Engineer: The target is a DUF2845 domain-containing protein from Pseudomonas, possibly a single domain of it: MPHFSFKRGLYLALVMTTVSVALDAQAASTLRCGSQLVSTGDRTFEVQQKCGEPVSQQVVSSREVVNYYRQSEEVIVEEWVYGPSHGMYQYLRFVGGRLTEINSKRGN

The starting binder is a nanobody: QVQLQESGGGLVQPGGSLRLSCAASGFTFSEYRMYWVRQAPEKGLEWVSTIGSRGGTAYYKDSVKGRFTVSRDNAKNTLYLQMNSLKPEDAAQYYCAALRPYGSGGDYYRGQGTQVTVSS

How does it sit?

Analyst: Every structure and outcome here is a prediction, with no binding measurements behind it. Numbering is sequential along each chain, not by an antibody scheme, and residues are the binder's unless I assign them to the target.

In CDR1, Arg33 forms a salt bridge with target Glu53, hydrogen-bonds to target Gln48 and rests on target Trp80, while Tyr35 hydrogen-bonds to target Glu78. In CDR2, Thr50, Ser53 and Tyr59 hydrogen-bond to target Gln57, Gln48 and Glu53, respectively. Framework Trp47 lies against a target strand at Gln58 and Val59. CDR3 reaches target Arg43, Val75 and Gly97. This design is our template, the running best on which each round builds.

Engineer: What does p.Arg33Gln/p.Gly106Ala do?

Analyst: It is predicted to destabilize the complex greatly, leaving no reliable pose. Glutamine lacks the charge that pairs Arg33 with target Glu53, while Gly106 in CDR3 only grazes target Val75 and Gly96. The lost charge is a plausible cause, but the substitutions are not separated.

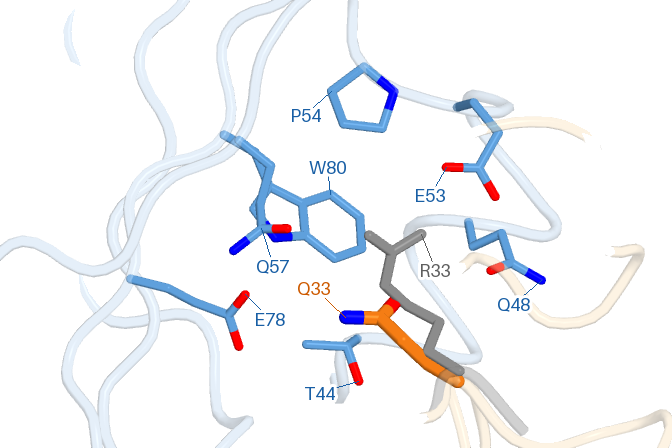
Binder p.Arg33Gln is laid onto the template pose near target Gln48, Glu53 and Trp80, with the old side chain gray, the new one orange and target residues blue. Dashes in these pictures mark polar contacts in a single prediction; the text follows the consensus of the predictions, so the two can differ.

Engineer: And p.Tyr59Met/p.Asp107Asn?

Analyst: A large destabilization is predicted, with no dependable placement. Asparagine would remove the like-charge pairing of Asp107 with target Glu73. Methionine, however, cannot reproduce the hydrogen bonds from Tyr59 to target Glu53 and the backbone of target Pro54, which may outweigh any relief.

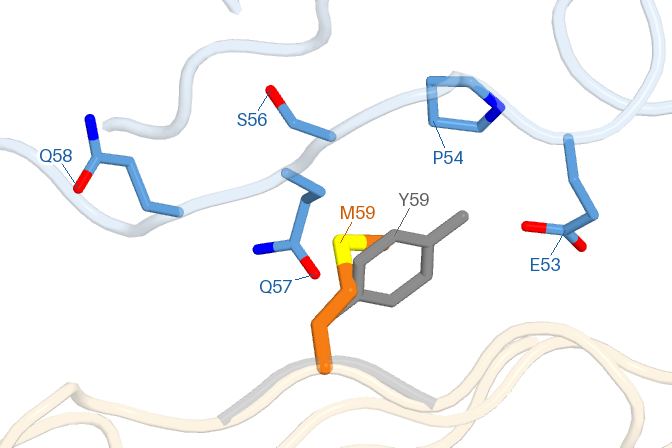
Binder p.Tyr59Met is overlaid on the template pose beside target Glu53, Pro54 and Gln57.

Engineer: How about p.Arg33Gly/p.Asp107Thr?

Analyst: This is also predicted to destabilize the complex severely, and the pose is uncertain. Glycine leaves nothing to reach target Glu53 or cover target Trp80. Whatever neutralizing position 107 contributes, it does not rescue the pair.

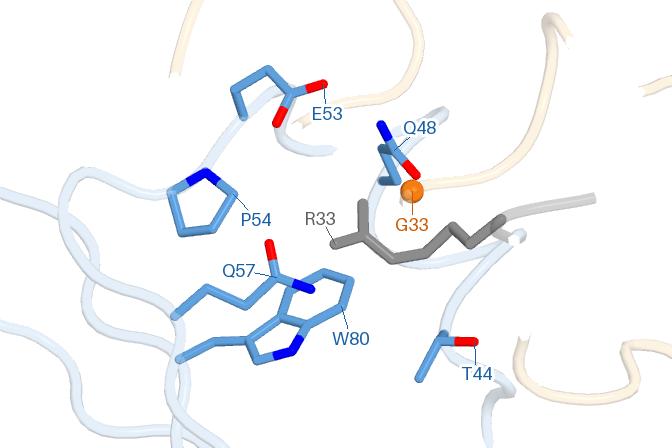
Binder p.Arg33Gly appears with target Gln48, Glu53 and Trp80.

Engineer: What about p.Thr57Ser alone?

Analyst: Predicted stability is essentially unchanged, so the template stays. Both side chains rest against target Glu53, suggesting that threonine's extra methyl group adds little at this CDR2 position.

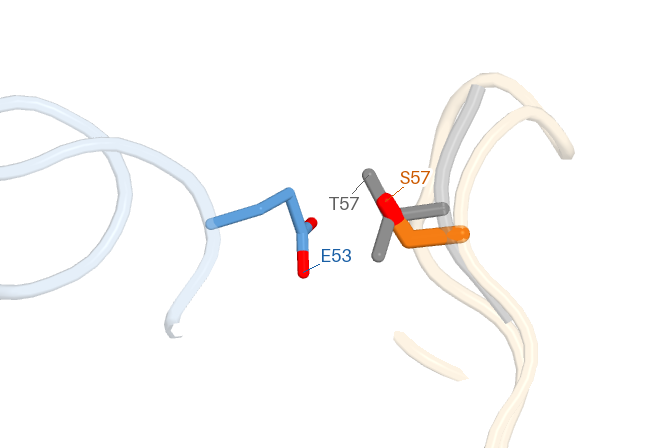
Binder p.Thr57Ser is shown beside target Glu53.

Engineer: What follows from p.Arg33Asn/p.Gly105Thr?

Analyst: The complex is predicted to be far less stable, without a trustworthy pose. Asparagine is short and neutral, so it cannot replace the salt bridge to target Glu53. Gly105 only skims target Val65, Val75 and Gly96, though a branched residue there could also restrict CDR3.

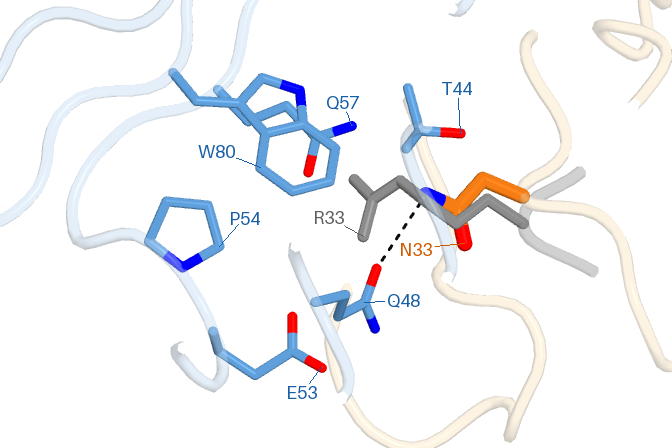
Binder p.Arg33Asn is drawn with target Gln48, Glu53 and Trp80.

Engineer: And p.Tyr59Leu/p.Gly103Leu?

Analyst: They are predicted to destabilize the complex sharply, and no clear pose emerges. Leucine lacks both the hydroxyl of Tyr59 and the flat ring that lies along target Pro54, Ser56 and Gln57. Gly103 has only glancing contact near target Arg43, but its flexibility may matter to CDR3.

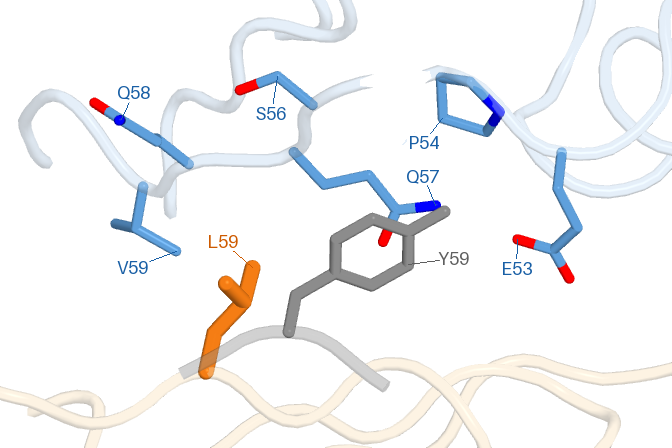
Binder p.Tyr59Leu appears with target Glu53, Pro54, Ser56 and Gln57.

Engineer: How does p.Glu31Asn/p.Gly106Trp fare?

Analyst: It is predicted to leave stability about level, and neither substitution is kept. Position 31 in CDR1 hardly reaches target Phe45 with either residue. Trp106 settles against target Val75, which glycine only brushes, but the added contact brings no evident net benefit.

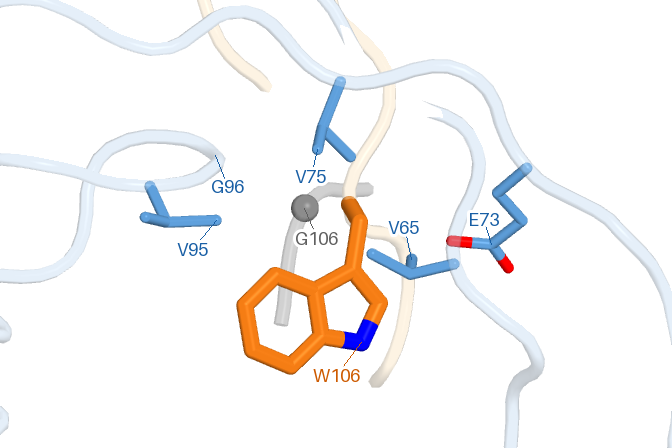
Binder p.Gly106Trp is shown with target Val75, Val95 and Gly96.

Engineer: What about p.Arg33Tyr/p.Arg100Leu?

Analyst: A major destabilization is predicted, with the pose unresolved. Tyrosine might cover target Trp80, but offers target Glu53 no positive charge. Arg100 in CDR3 meets target Arg43 through a backbone hydrogen bond, so the cost of changing its side chain is unclear.

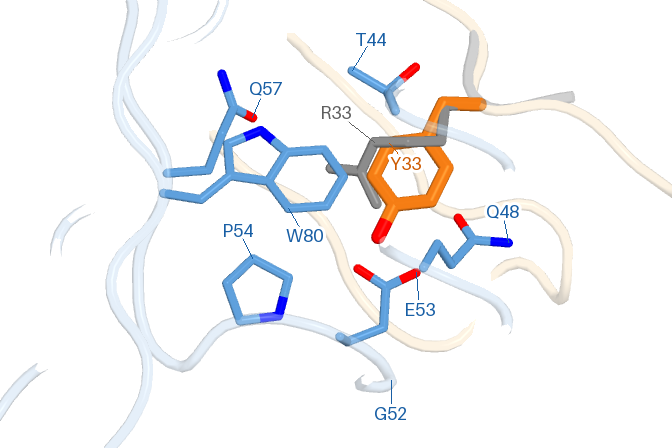
Binder p.Arg33Tyr is laid onto the template pose near target Gln48, Glu53 and Trp80.

Engineer: And p.Thr57Pro/p.Tyr108Glu?

Analyst: This round is predicted to destabilize the complex heavily and gives no reliable pose. Proline could distort CDR2 beside target Glu53. Glutamate replaces a CDR3 ring resting on target Val75 with a negative charge near target Glu73 and Glu74. Either could be responsible.

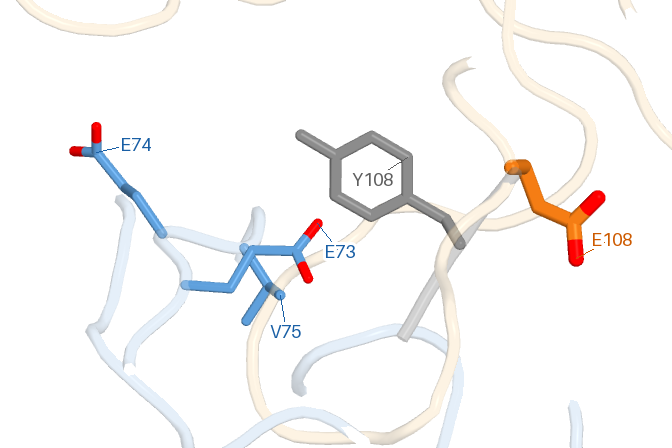
Binder p.Tyr108Glu is overlaid on the template pose beside target Glu73, Glu74 and Val75.

Engineer: What does p.Pro101Arg/p.Gly105Trp do?

Analyst: It is predicted to stabilize the complex, and both CDR3 substitutions enter the template. Arg101 retains the backbone hydrogen bond with target Arg43 and adds contact with Phe45 on a target helix. Trp105 lies against target Arg98, and Trp47 gains contact with target Gln57. Arginine and aromatic rings often pack well together, which may help at both substituted positions, though neither can take sole credit.

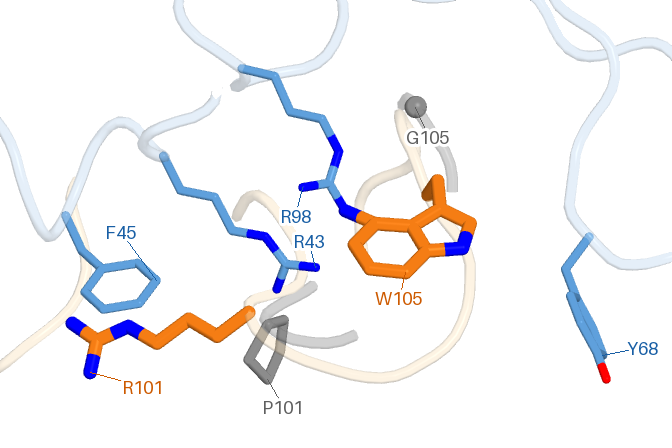
Binder p.Pro101Arg/p.Gly105Trp appears with target Arg43, Phe45, Tyr68 and Arg98, the old binder laid onto the new pose.

Engineer: On that template, how does p.Tyr35Arg/p.Leu99Ile fare?

Analyst: The prediction is a large destabilization, with no dependable pose. Tyr35 contacts target Ile76 and hydrogen-bonds to target Glu78. Arginine would complement that glutamate's charge but may fit less well than the ring. Leu99 makes little contact here, though isoleucine's branching could disturb the base of CDR3.

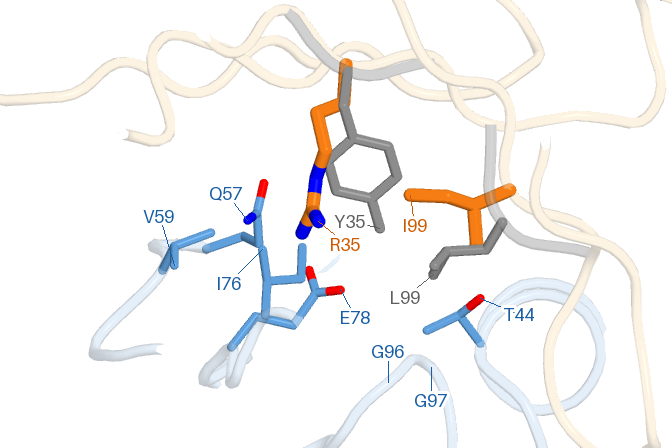
Binder p.Tyr35Arg/p.Leu99Ile is laid onto the template pose near target Ile76, Glu78 and Gly97.

Engineer: And p.Thr50His/p.Arg101Leu?

Analyst: Together they are predicted to destabilize the complex greatly, leaving its arrangement uncertain. Thr50 sits against target Gln57 and hydrogen-bonds to it, so histidine may be too bulky. Leucine also replaces the arginine lying on target Phe45, and the effects cannot be separated.

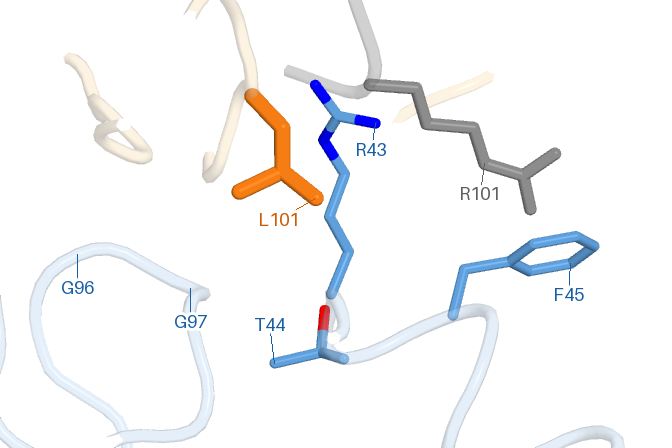
Binder p.Arg101Leu is drawn with target Arg43, Thr44 and Phe45.

Engineer: What about p.Ser53Tyr?

Analyst: By itself it is predicted to destabilize the complex severely, with no credible pose. Serine's small hydroxyl hydrogen-bonds to Gln48 on the target helix. Tyrosine carries its hydroxyl much farther out, and its ring probably lacks room.

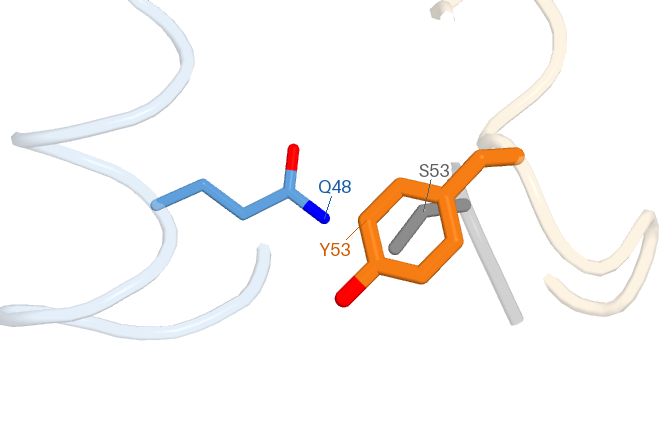
Binder p.Ser53Tyr is shown beside target Gln48.

Engineer: And p.Ser53Leu at the same position?

Analyst: Again a large destabilization is predicted, and the pose is unresolved. Leucine's side chain cannot hydrogen-bond to target Gln48. Since both replacements are much larger than serine, crowding is a reasonable shared explanation.

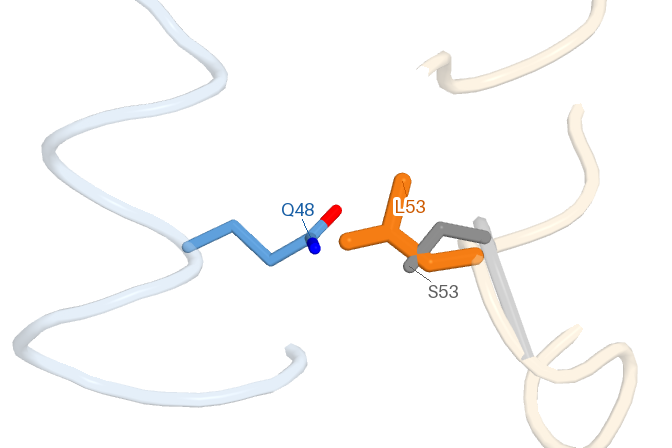
Binder p.Ser53Leu is overlaid on the template pose beside target Gln48.

Engineer: What does p.Tyr108Phe do?

Analyst: It is predicted to stabilize the complex and joins the template. By this stage Tyr108 only brushes target Glu74, whereas Phe108 rests against target Ile76. Removing the hydroxyl probably lets the ring settle on that hydrophobic strand residue. The gain comes despite Arg33 losing its packing with target Gln48, and Trp105 with target Arg98.

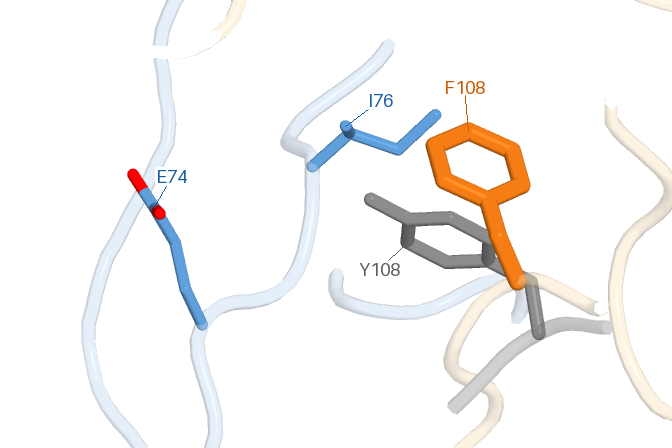
Binder p.Tyr108Phe appears with target Glu74 and Ile76.

Engineer: How about p.Arg33Trp/p.Tyr59Phe?

Analyst: The pair is predicted to destabilize the complex sharply, with no reliable placement. Tryptophan removes the charge at position 33, and phenylalanine removes the hydrogen-bonding hydroxyl at 59. Both groups engage target Glu53 in the template, so aromatic bulk seems a poor replacement for that polar network.

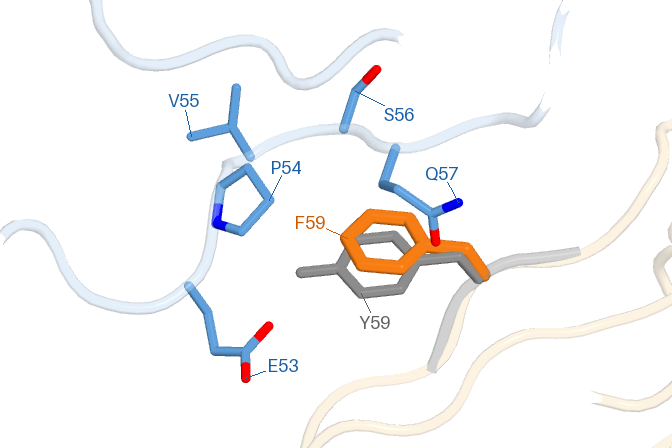
Binder p.Tyr59Phe is laid onto the template pose near target Glu53, Pro54 and Gln57.

Engineer: And p.Thr57Ser/p.Arg101Tyr?

Analyst: This round is predicted to stabilize the complex, so both substitutions are carried forward. Ser57 keeps the contact with target Glu53. Tyr101 gives up the backbone hydrogen bond with target Arg43 and the contact with target Phe45. Instead it lies against target Arg43 and Gly97 and hydrogen-bonds to that glycine's backbone.

The pose shifts: Tyr35 gains contact with target Val59 and Ile76, Asp107 meets target Glu73, and Gly103 loses a backbone hydrogen bond with target Arg43. Since p.Thr57Ser is neutral on the starting design, tyrosine is the likelier contributor, perhaps because an uncharged ring suits target Arg43 better than another positive charge.

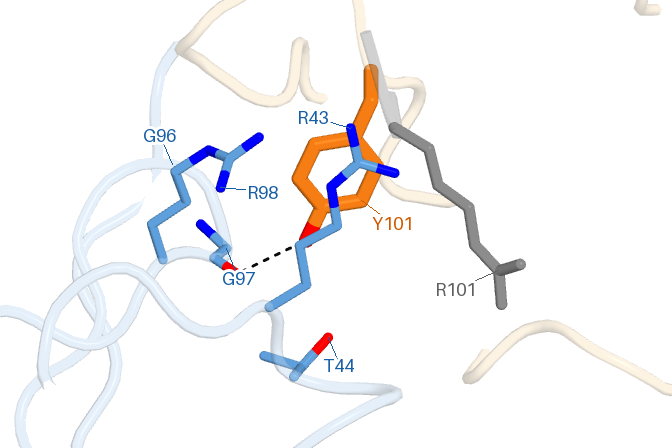
Binder p.Arg101Tyr appears with target Arg43, Gly97 and Arg98, the old binder laid onto the new pose.

Engineer: What follows from p.Ser57Val/p.Tyr101Arg?

Analyst: It is predicted to destabilize the complex, though less drastically than the earlier setbacks. Val57 still touches target Glu53, while Arg101 returns to target Phe45 and gives up tyrosine's contacts. Arg33 and Ser53 regain contact with target Gln48, and Gly103 with target Arg43. However, Tyr35, Leu99 and Trp105 lose their packing against target Val59, Ile76 and Val75, respectively. This fits a preference for Tyr101 and the accompanying hydrophobic contacts, although valine may share the blame.

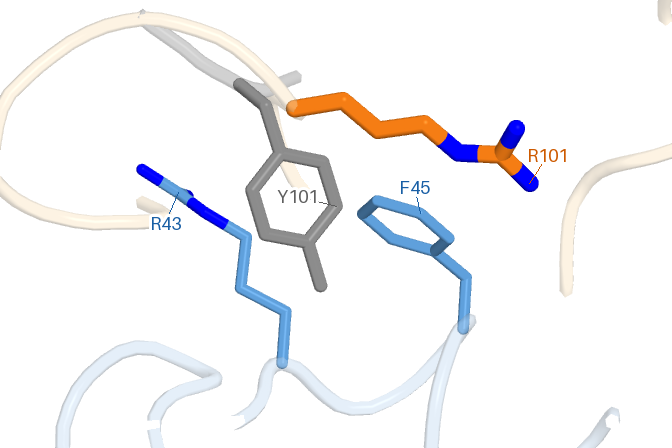
Binder p.Tyr101Arg is shown with target Arg43 and Phe45, the old binder laid onto the new pose.

Engineer: And p.Arg33Gln on its own?

Analyst: A large destabilization is predicted. Gln33 finds a hydrogen bond to target Gln57 but loses the salt bridge to target Glu53 and the contact with target Trp80. Hydrogen bonds from Thr50 to target Gln57 and from Tyr59 to target Glu53 also disappear. This isolates position 33 and suggests that arginine helps organize the neighbouring contacts.

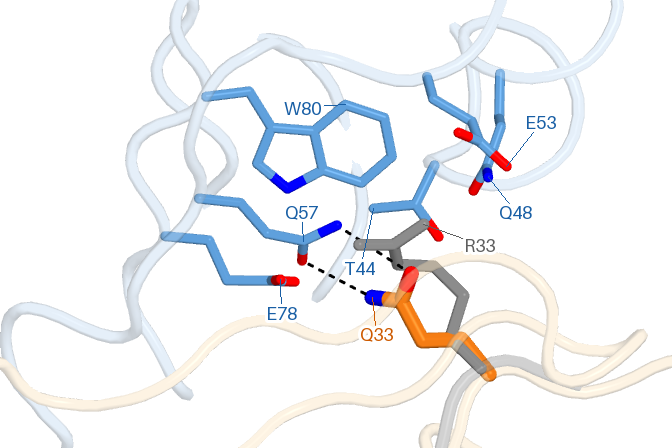
Binder p.Arg33Gln is drawn with target Glu53, Gln57 and Trp80.

Engineer: Which design comes out best overall?

Analyst: The one carrying p.Thr57Ser/p.Pro101Tyr/p.Gly105Trp/p.Tyr108Phe, which is predicted to form a far more stable complex than the start, with a confidently modelled interface. Its sequence is: QVQLQESGGGLVQPGGSLRLSCAASGFTFSEYRMYWVRQAPEKGLEWVSTIGSRGGSAYYKDSVKGRFTVSRDNAKNTLYLQMNSLKPEDAAQYYCAALRYYGSWGDFYRGQGTQVTVSS

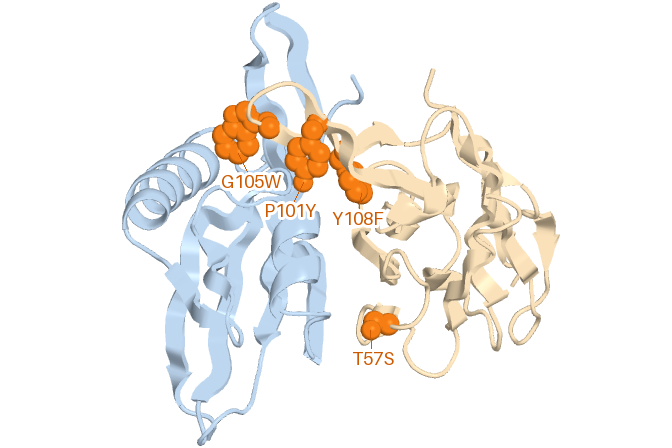
The whole final complex shows the target in pale blue and the binder in pale orange, with side chains that differ from the start as orange spheres.

Engineer: So what does this target want from a binder?

Analyst: The predictions favor a preserved polar core, with Arg33 and Tyr59 engaging target Glu53, Thr50 meeting target Gln57 and Tyr35 meeting target Glu78, while Trp47 covers the adjoining strand. Among these, only Arg33 is tested alone. Position 53 appears to need a small residue, even though its hydrogen bond is absent from the final model, and position 57 accepts serine or threonine.

In CDR3, they favor well-placed aromatic side chains: Tyr101 against target Arg43 and Gly97, Trp105 now on target Val75 and Val95, and Phe108 alongside Leu99 on target Ile76. Backbone hydrogen bonds tie that loop to target Glu74, Gly96 and Arg98, and framework Arg110 forms a salt bridge with target Glu74.

They argue against removing the arginine at 33 or adding bulk at 53. Less directly, they disfavor losing the tyrosines at 35 and 59, enlarging position 50 or putting a negative charge at 108.